Biochemist: The target is a DUF3795 domain-containing protein from Methanomicrobiales: MTHLSPLLIAPCGINCGLCIAYLREKNRCPGCRTEDAGSLNAYCARCRLRQCEDRTGEYCYECAGYPCTRLKRLDKRYAKYRTSVLENLREIRERGVAEFVEQEKVRWTCPECGNILSMHRDRCLHCGRTW

The starting binder is a nanobody, numbered sequentially like the target: EVQLLESGGGEVQPGGSLRLSCAASGFTFSSYRMSWYRQAPGKQREWVSVIARSGRTLYAESVKGRFTISRDNAKNTLYLQMSSLRAEDTAVYYCVRLSDKPGGYPTSDDWYWGQGTLVTVKP

The predicted pose of the binder on its target:
């Protein structure tokens, strides 16, 4: 079972622990906070939110311009995956990242086998249950 | 119509125990994972525990080892056994039927909430 970890929570609020690139068997992404940007796929390597210089802390809510246009676009794009980066960031700011990761378990654990689901898939990678 | 009716709340001394029940109707209870949330005065709703269709359970760190979630599919009832209660456990406890899809948020219209039952742990 892959662990959900605070280190897998991106500055933009995406949970990399739920990304298919992290969860797959081969050529696994290490999460976007990696010190080795060469290990990221091209989209993540070029991500302006990951590389943003206006952020003063670990998360986008630590920016005077929060929530910025790039972040709002990402939020809309991820709605199809039942994920909101703005909601994630609000929870992280209000509760802390450790507590946020605990609550991710209730949203993203397979009801059949208990393994972590990918937000990019409509089925469990371990037991095959679909949604 | 989905209905969730909690009971079993009350006043208890620190270190005491309570058992909460949630009577479910209006849906096929055994087909859904079920959860308990709580809301202390002045605070946001907080996840407590979830039980899958399979019976697999997960707990928030703050209650692990003290609370036990269980279900009786024949009676359409969800339970929360609480022991070693502390003042910080004082809250309204909500029975929740989660979406049949992963993800989403407590404010999603496919999450269903009971009315809540109050648990007060005296100081």

Structural biologist: All structures and binding effects here are computed predictions, not laboratory measurements.

Biochemist: Binder Ser54 hydrogen-bonds to the backbone of target Glu112. What happens to binding with Ser54Val?

Structural biologist: Predicted binding stays put, so the parent sequence stands. Valine only grazes Glu112, suggesting that the hydrogen bond adds little.

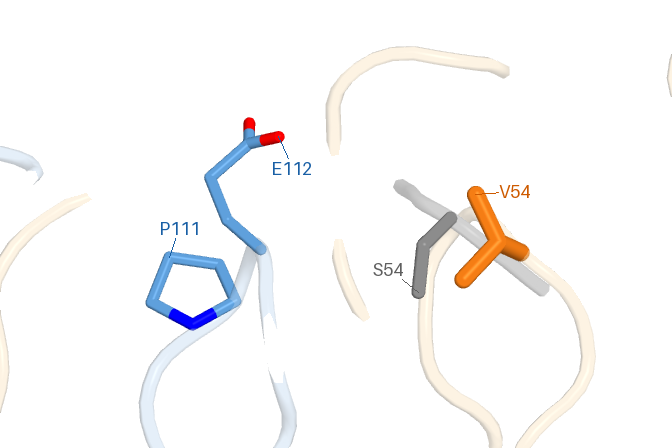
Ser54Val beside target Pro111 and Glu112, with the old side chain gray, the new one orange and target residues blue. Only one of the repeated predictions is pictured each time, with dashes for its possible hydrogen bonds; only those that persist from model to model count as bonds in the text.

Biochemist: Does Arg53Pro + Ser54Arg + Arg56Ser + Asp100Leu compromise recognition? Binder Arg53 salt-bridges target Glu112 near target Arg129, Ser54 bonds to that glutamate's backbone, Arg56 rests on target Gly114, and Asp100 has no stable contact.

Structural biologist: No, modelled recognition is about the same, and the parent sequence stays. Arg54 takes over the salt bridge, perhaps compensating, while Pro53 and Ser56 brush target Pro111 and Leu100 finds no partner.

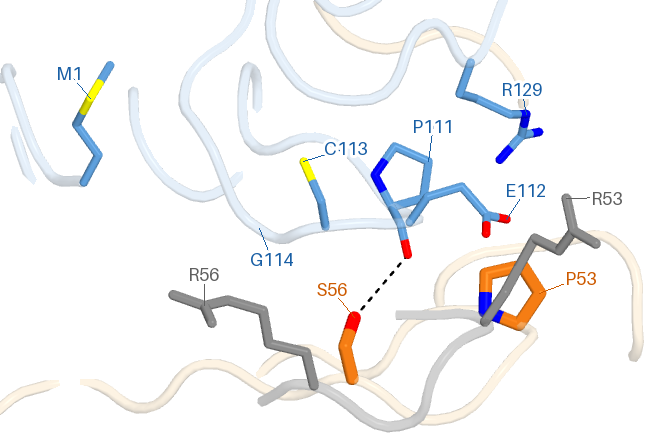
Arg56Ser and Arg53Pro with target Pro111, Glu112, Gly114 and Arg129.

Biochemist: Will Arg53Gly, removing the side chain near target Glu112 and Arg129, let the binder engage more strongly?

Structural biologist: Yes, more strongly in the prediction, and this becomes the parent sequence. Gly53 makes no lasting contact, but binder Ser54 and Ser99 gain hydrogen bonds to target Pro111 and Arg82, respectively. Repulsion from Arg129 may have offset the old salt bridge.

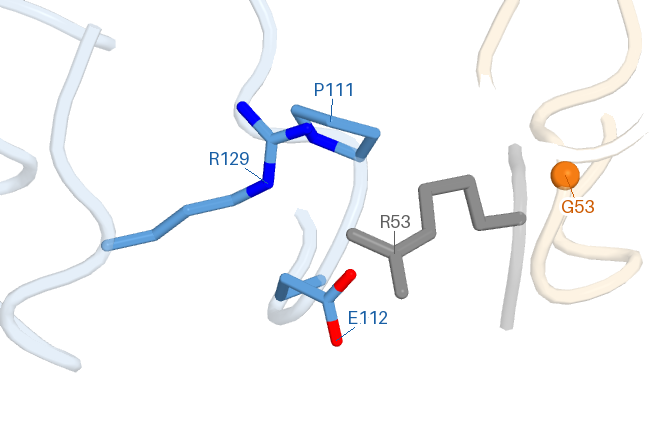
Arg53Gly with target Pro111, Glu112 and Arg129.

Biochemist: Is Arg56Asn + Tyr105Arg bad news for binding? Binder Arg56 contacts target Cys113 and Gly114, and Tyr105 lies against target Thr83, Ser84, Glu87, Asn88 and Arg107.

Structural biologist: Yes, predicted binding suffers, so both edits are dropped. Asn56 bonds to target Glu112's backbone. Arg105 salt-bridges target Glu91, but packs less widely and approaches the positive Arg107. That may be the cost, though this design cannot separate the edits.

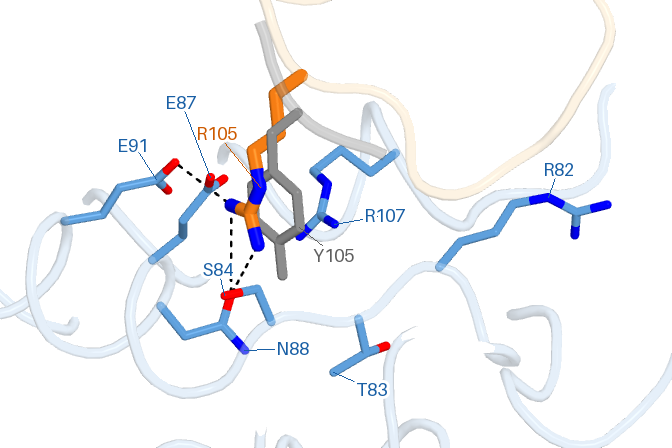
Tyr105Arg with target Ser84, Glu87, Asn88, Glu91 and Arg107.

Biochemist: What happens with Leu58Gln + Ser99Asp + Tyr105Leu + Asp110Tyr? Binder Leu58 touches target Lys105 and Thr109, Ser99 and Asp110 hold target Arg82, and Tyr105 covers the patch around target Asn88.

Structural biologist: Predicted binding falls sharply, and the parent sequence stays. The binder cannot be placed reliably, so there are no new contacts to explain the fall.

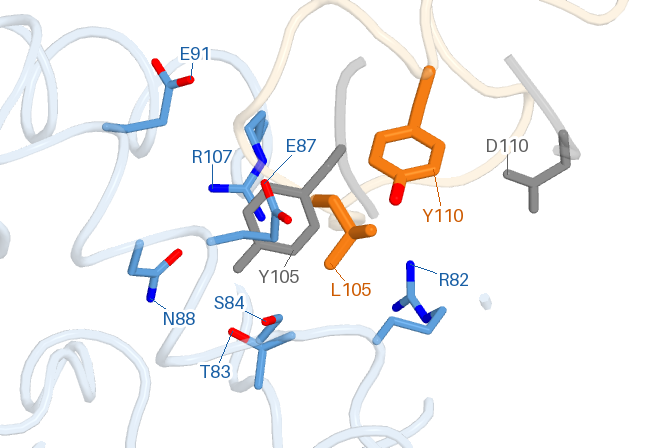
Tyr105Leu and Asp110Tyr with target Arg82, Glu87, Asn88 and Arg107.

Biochemist: Does Arg33Met + Gly53Arg + Gly104Leu + Asp110Glu compromise recognition? Binder Arg33 bonds to target Val106's backbone, Gly53 is free, and Gly104 and Asp110 engage target Arg82.

Structural biologist: No, computed recognition improves, giving a new parent sequence with a shifted pose. Met33 settles on target Thr109 and Pro111. The restored Arg53 bonds backbone to backbone with Pro111 and salt-bridges target Glu112. Leu104's backbone bonds to target Arg107, while Glu110 has no steady partner. Methionine plausibly suits the nonpolar proline ring, but no single edit can take the credit.

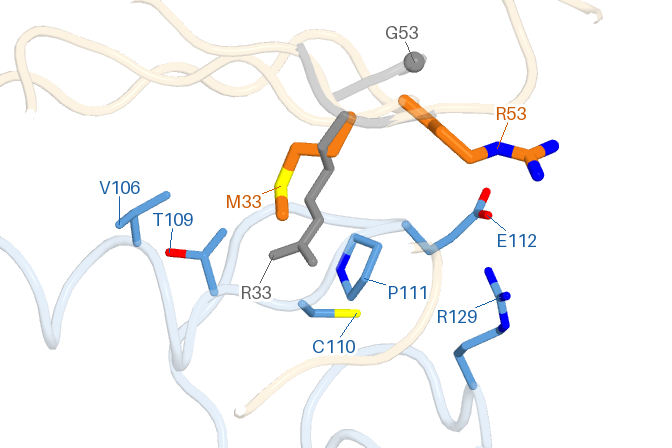
Arg33Met and Gly53Arg, with the old binder laid onto the new pose, near target Val106, Thr109, Pro111 and Glu112.

Biochemist: Binder Arg53 now meets target Pro111 and Glu112, close to Arg129. Will Arg53Lys make it engage more strongly?

Structural biologist: No, about as strongly in the model, so arginine stays. Lysine keeps the backbone bond and salt bridge, which probably makes it an even exchange.

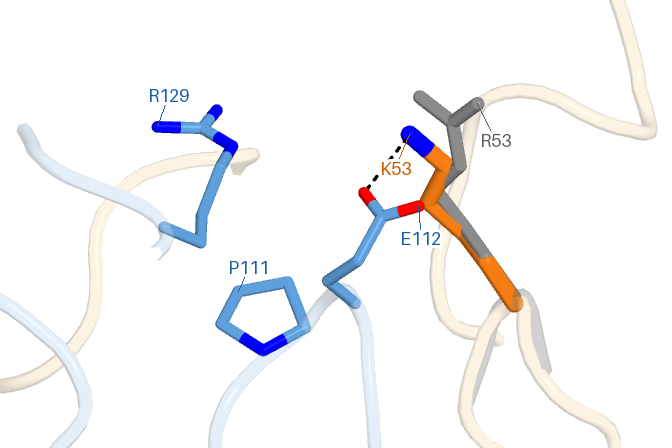
Arg53Lys with target Pro111, Glu112 and Arg129.

Biochemist: Is Arg53Tyr, at that same spot, bad news?

Structural biologist: Yes, predicted binding suffers, and the edit is dropped. Tyrosine hydrogen-bonds to target Glu112 and Arg129, but binder positions 53 and 54 lose their backbone pairing with the target. The bulky ring may push the loops out of alignment.

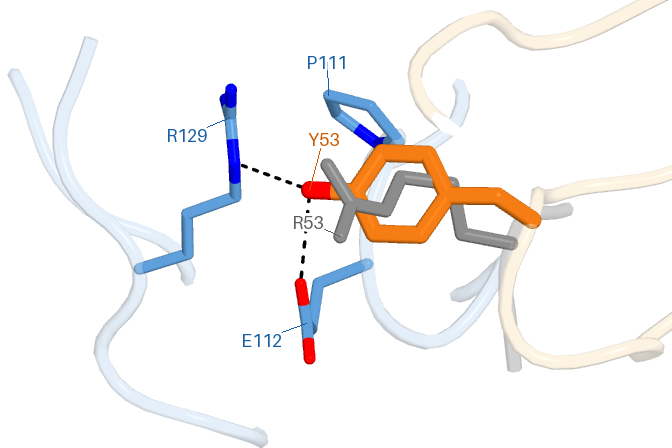
Arg53Tyr with target Pro111, Glu112 and Arg129.

Biochemist: Binder Arg56 lies along target Cys113, Gly114 and Asn115, bonding to the glycine's backbone. What does Arg56Pro do?

Structural biologist: Computed binding decreases, so the parent sequence stands. Proline touches only Cys113, which binder Ser54 lets go. Its rigid ring may distort the binder loop.

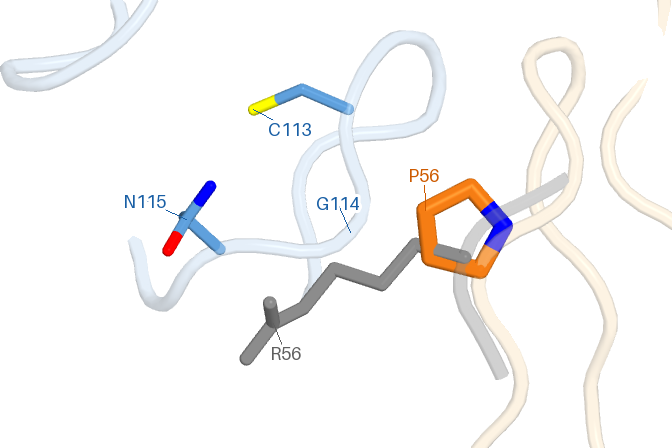
Arg56Pro with target Cys113, Gly114 and Asn115.

Biochemist: Binder Leu58 now just skims target Thr109 and Gly114. Does Leu58Ile compromise recognition?

Structural biologist: No, predicted recognition is essentially unaffected, and leucine stays. Isoleucine sits against Thr109, apparently too small a change to matter.

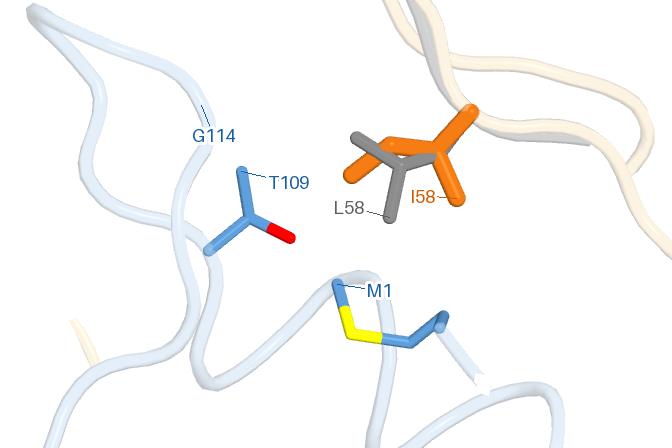
Leu58Ile with target Met1, Thr109 and Gly114.

Biochemist: Will Asp100Leu + Trp111Asn strengthen engagement? Binder Asp100 hardly reaches target Pro111, and binder Trp111 leans on target Val106.

Structural biologist: Yes, modelled engagement is stronger, and this becomes the parent sequence. Leu100 nestles against target Pro111 and Trp131, while Asn111 makes no stable contact. Leucine likely suits those rings better than a charged aspartate, although the edits aren't separated. It made no such contact in the design before the pose shifted.

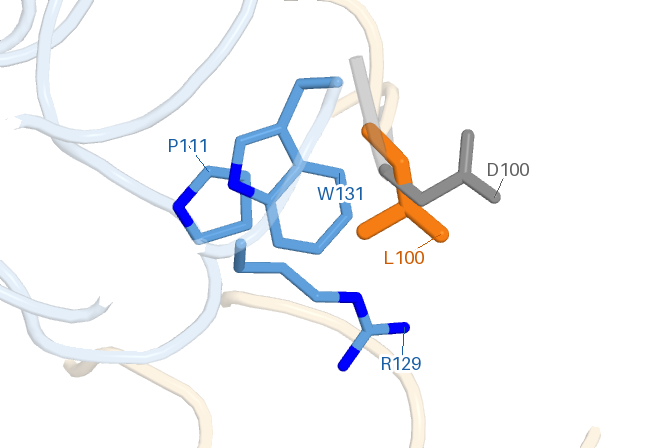
Asp100Leu with target Pro111, Arg129 and Trp131.

Biochemist: Is Arg56His + Pro102Glu + Gly103Gln + Tyr105Lys bad news? Binder Arg56 touches target Cys113 and Gly114, and Pro102 touches target Trp108, Leu117 and Trp131. Gly103 pairs with target Arg107's backbone, and Tyr105 meets target Glu87, Asn88, Glu91 and Arg107.

Structural biologist: Yes, predicted binding suffers badly, and none is kept. His56 still packs, but Glu102 retains only Trp131, Gln103 loses the backbone pairing, and binder Leu100 loses its packing. Lys105 salt-bridges Glu87 and Glu91 but sits near Arg107. Putting charge on the hydrophobic patch is one plausible cause.

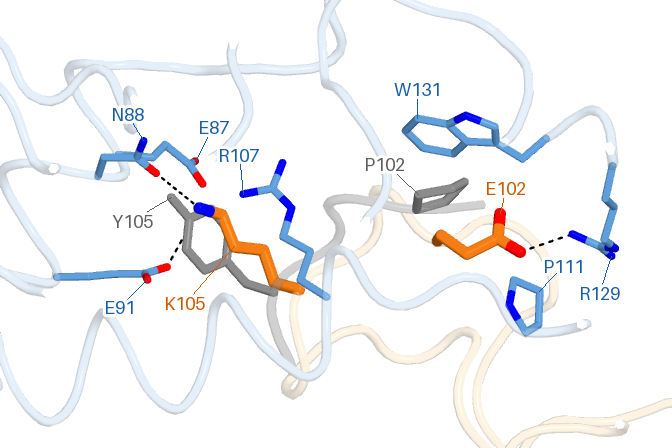
Tyr105Lys and Pro102Glu with target Glu87, Glu91, Arg107 and Trp131.

Biochemist: What happens with Arg56Asn alone, replacing the arginine on target Cys113 and Gly114?

Structural biologist: Expected binding stays put, as does the parent sequence. Asparagine touches Cys113 and bonds to its backbone, seemingly an adequate substitute. That hints that Tyr105Arg caused the loss when they were paired, though on a different parent sequence.

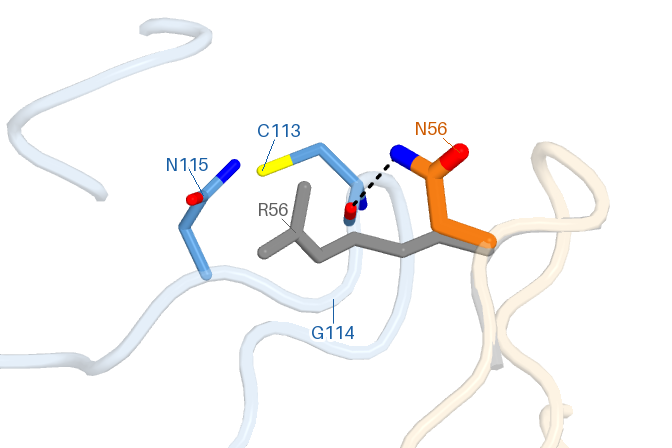
Arg56Asn with target Cys113, Gly114 and Asn115.

Biochemist: Does Arg56Thr + Tyr105Ser compromise recognition? It replaces the same arginine and the tyrosine on target Glu87, Asn88, Glu91 and Arg107.

Structural biologist: Yes, modelled recognition is compromised, so neither is kept. Thr56 still contacts target Cys113 and Gly114, but Ser105 scarcely reaches Arg107. Losing the ring's broad contact is the likelier cause.

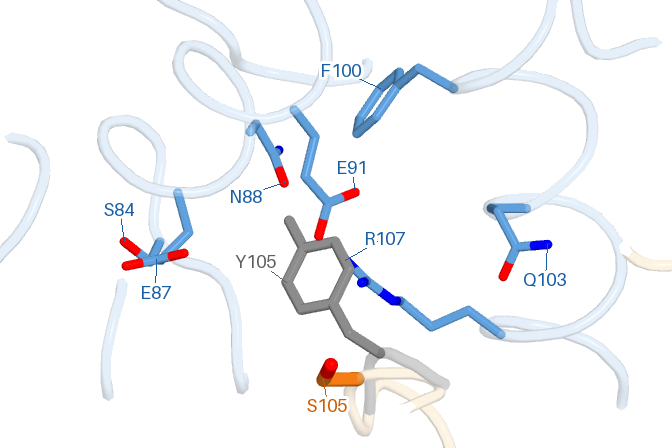
Tyr105Ser with target Glu87, Asn88, Glu91 and Arg107.

Biochemist: Will Arg53Leu, replacing the arginine against target Pro111 and Glu112, let the binder engage more strongly?

Structural biologist: No, about as strongly by prediction, and the parent sequence stands. Leucine keeps the packing and the backbone bond to Pro111, again suggesting that the salt bridge is dispensable.

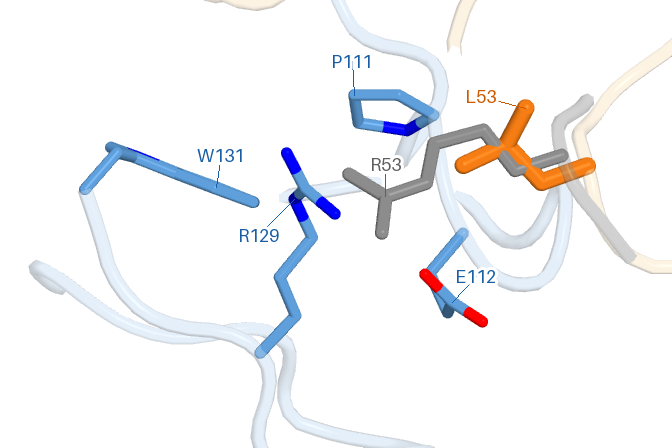
Arg53Leu with target Pro111, Glu112, Arg129 and Trp131.

Biochemist: Which design is best overall?

Structural biologist: The one carrying Arg33Met + Asp100Leu + Gly104Leu + Asp110Glu + Trp111Asn, predicted to bind far better than the start, with a confidently modelled interface: EVQLLESGGGEVQPGGSLRLSCAASGFTFSSYMMSWYRQAPGKQREWVSVIARSGRTLYAESVKGRFTISRDNAKNTLYLQMSSLRAEDTAVYYCVRLSLKPGLYPTSDENYWGQGTLVTVKP

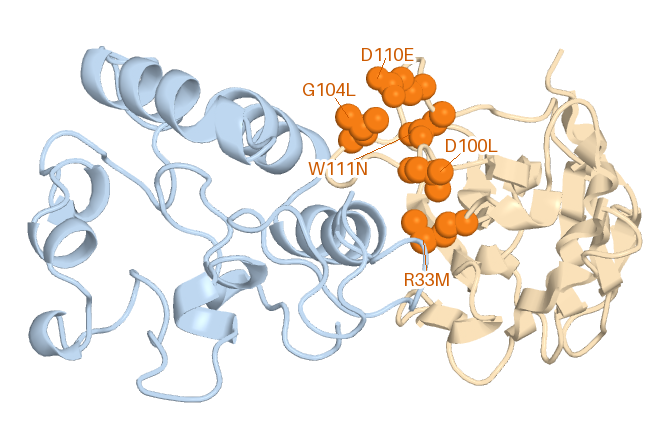
The final complex, with the target pale blue, the binder pale orange and side chains that differ from the start as orange spheres.

Biochemist: What does this target want from a binder?

Structural biologist: The predictions favor nonpolar packing: binder Met33 on target Thr109 and Pro111, Leu100 on target Pro111 and Trp131, and Pro102 on target Trp108, Leu117 and Trp131. They also favor binder Tyr105, which combines broad packing with hydrogen bonding to target Asn88. Every design replacing it fares worse, though all these preferences come from combined edits.

Backbone pairing seems important too, joining binder positions 53, 54 and 103 to target Pro111, Glu112 and Arg107. Binder position 53 accepts arginine, lysine or leucine, with glycine favored over arginine in the earlier pose, and 56 accepts arginine or asparagine. The predictions disfavor tyrosine at 53, proline at 56 and, less certainly, charge at 102 or 105: extra salt bridges don't appear to repay lost packing and backbone bonds.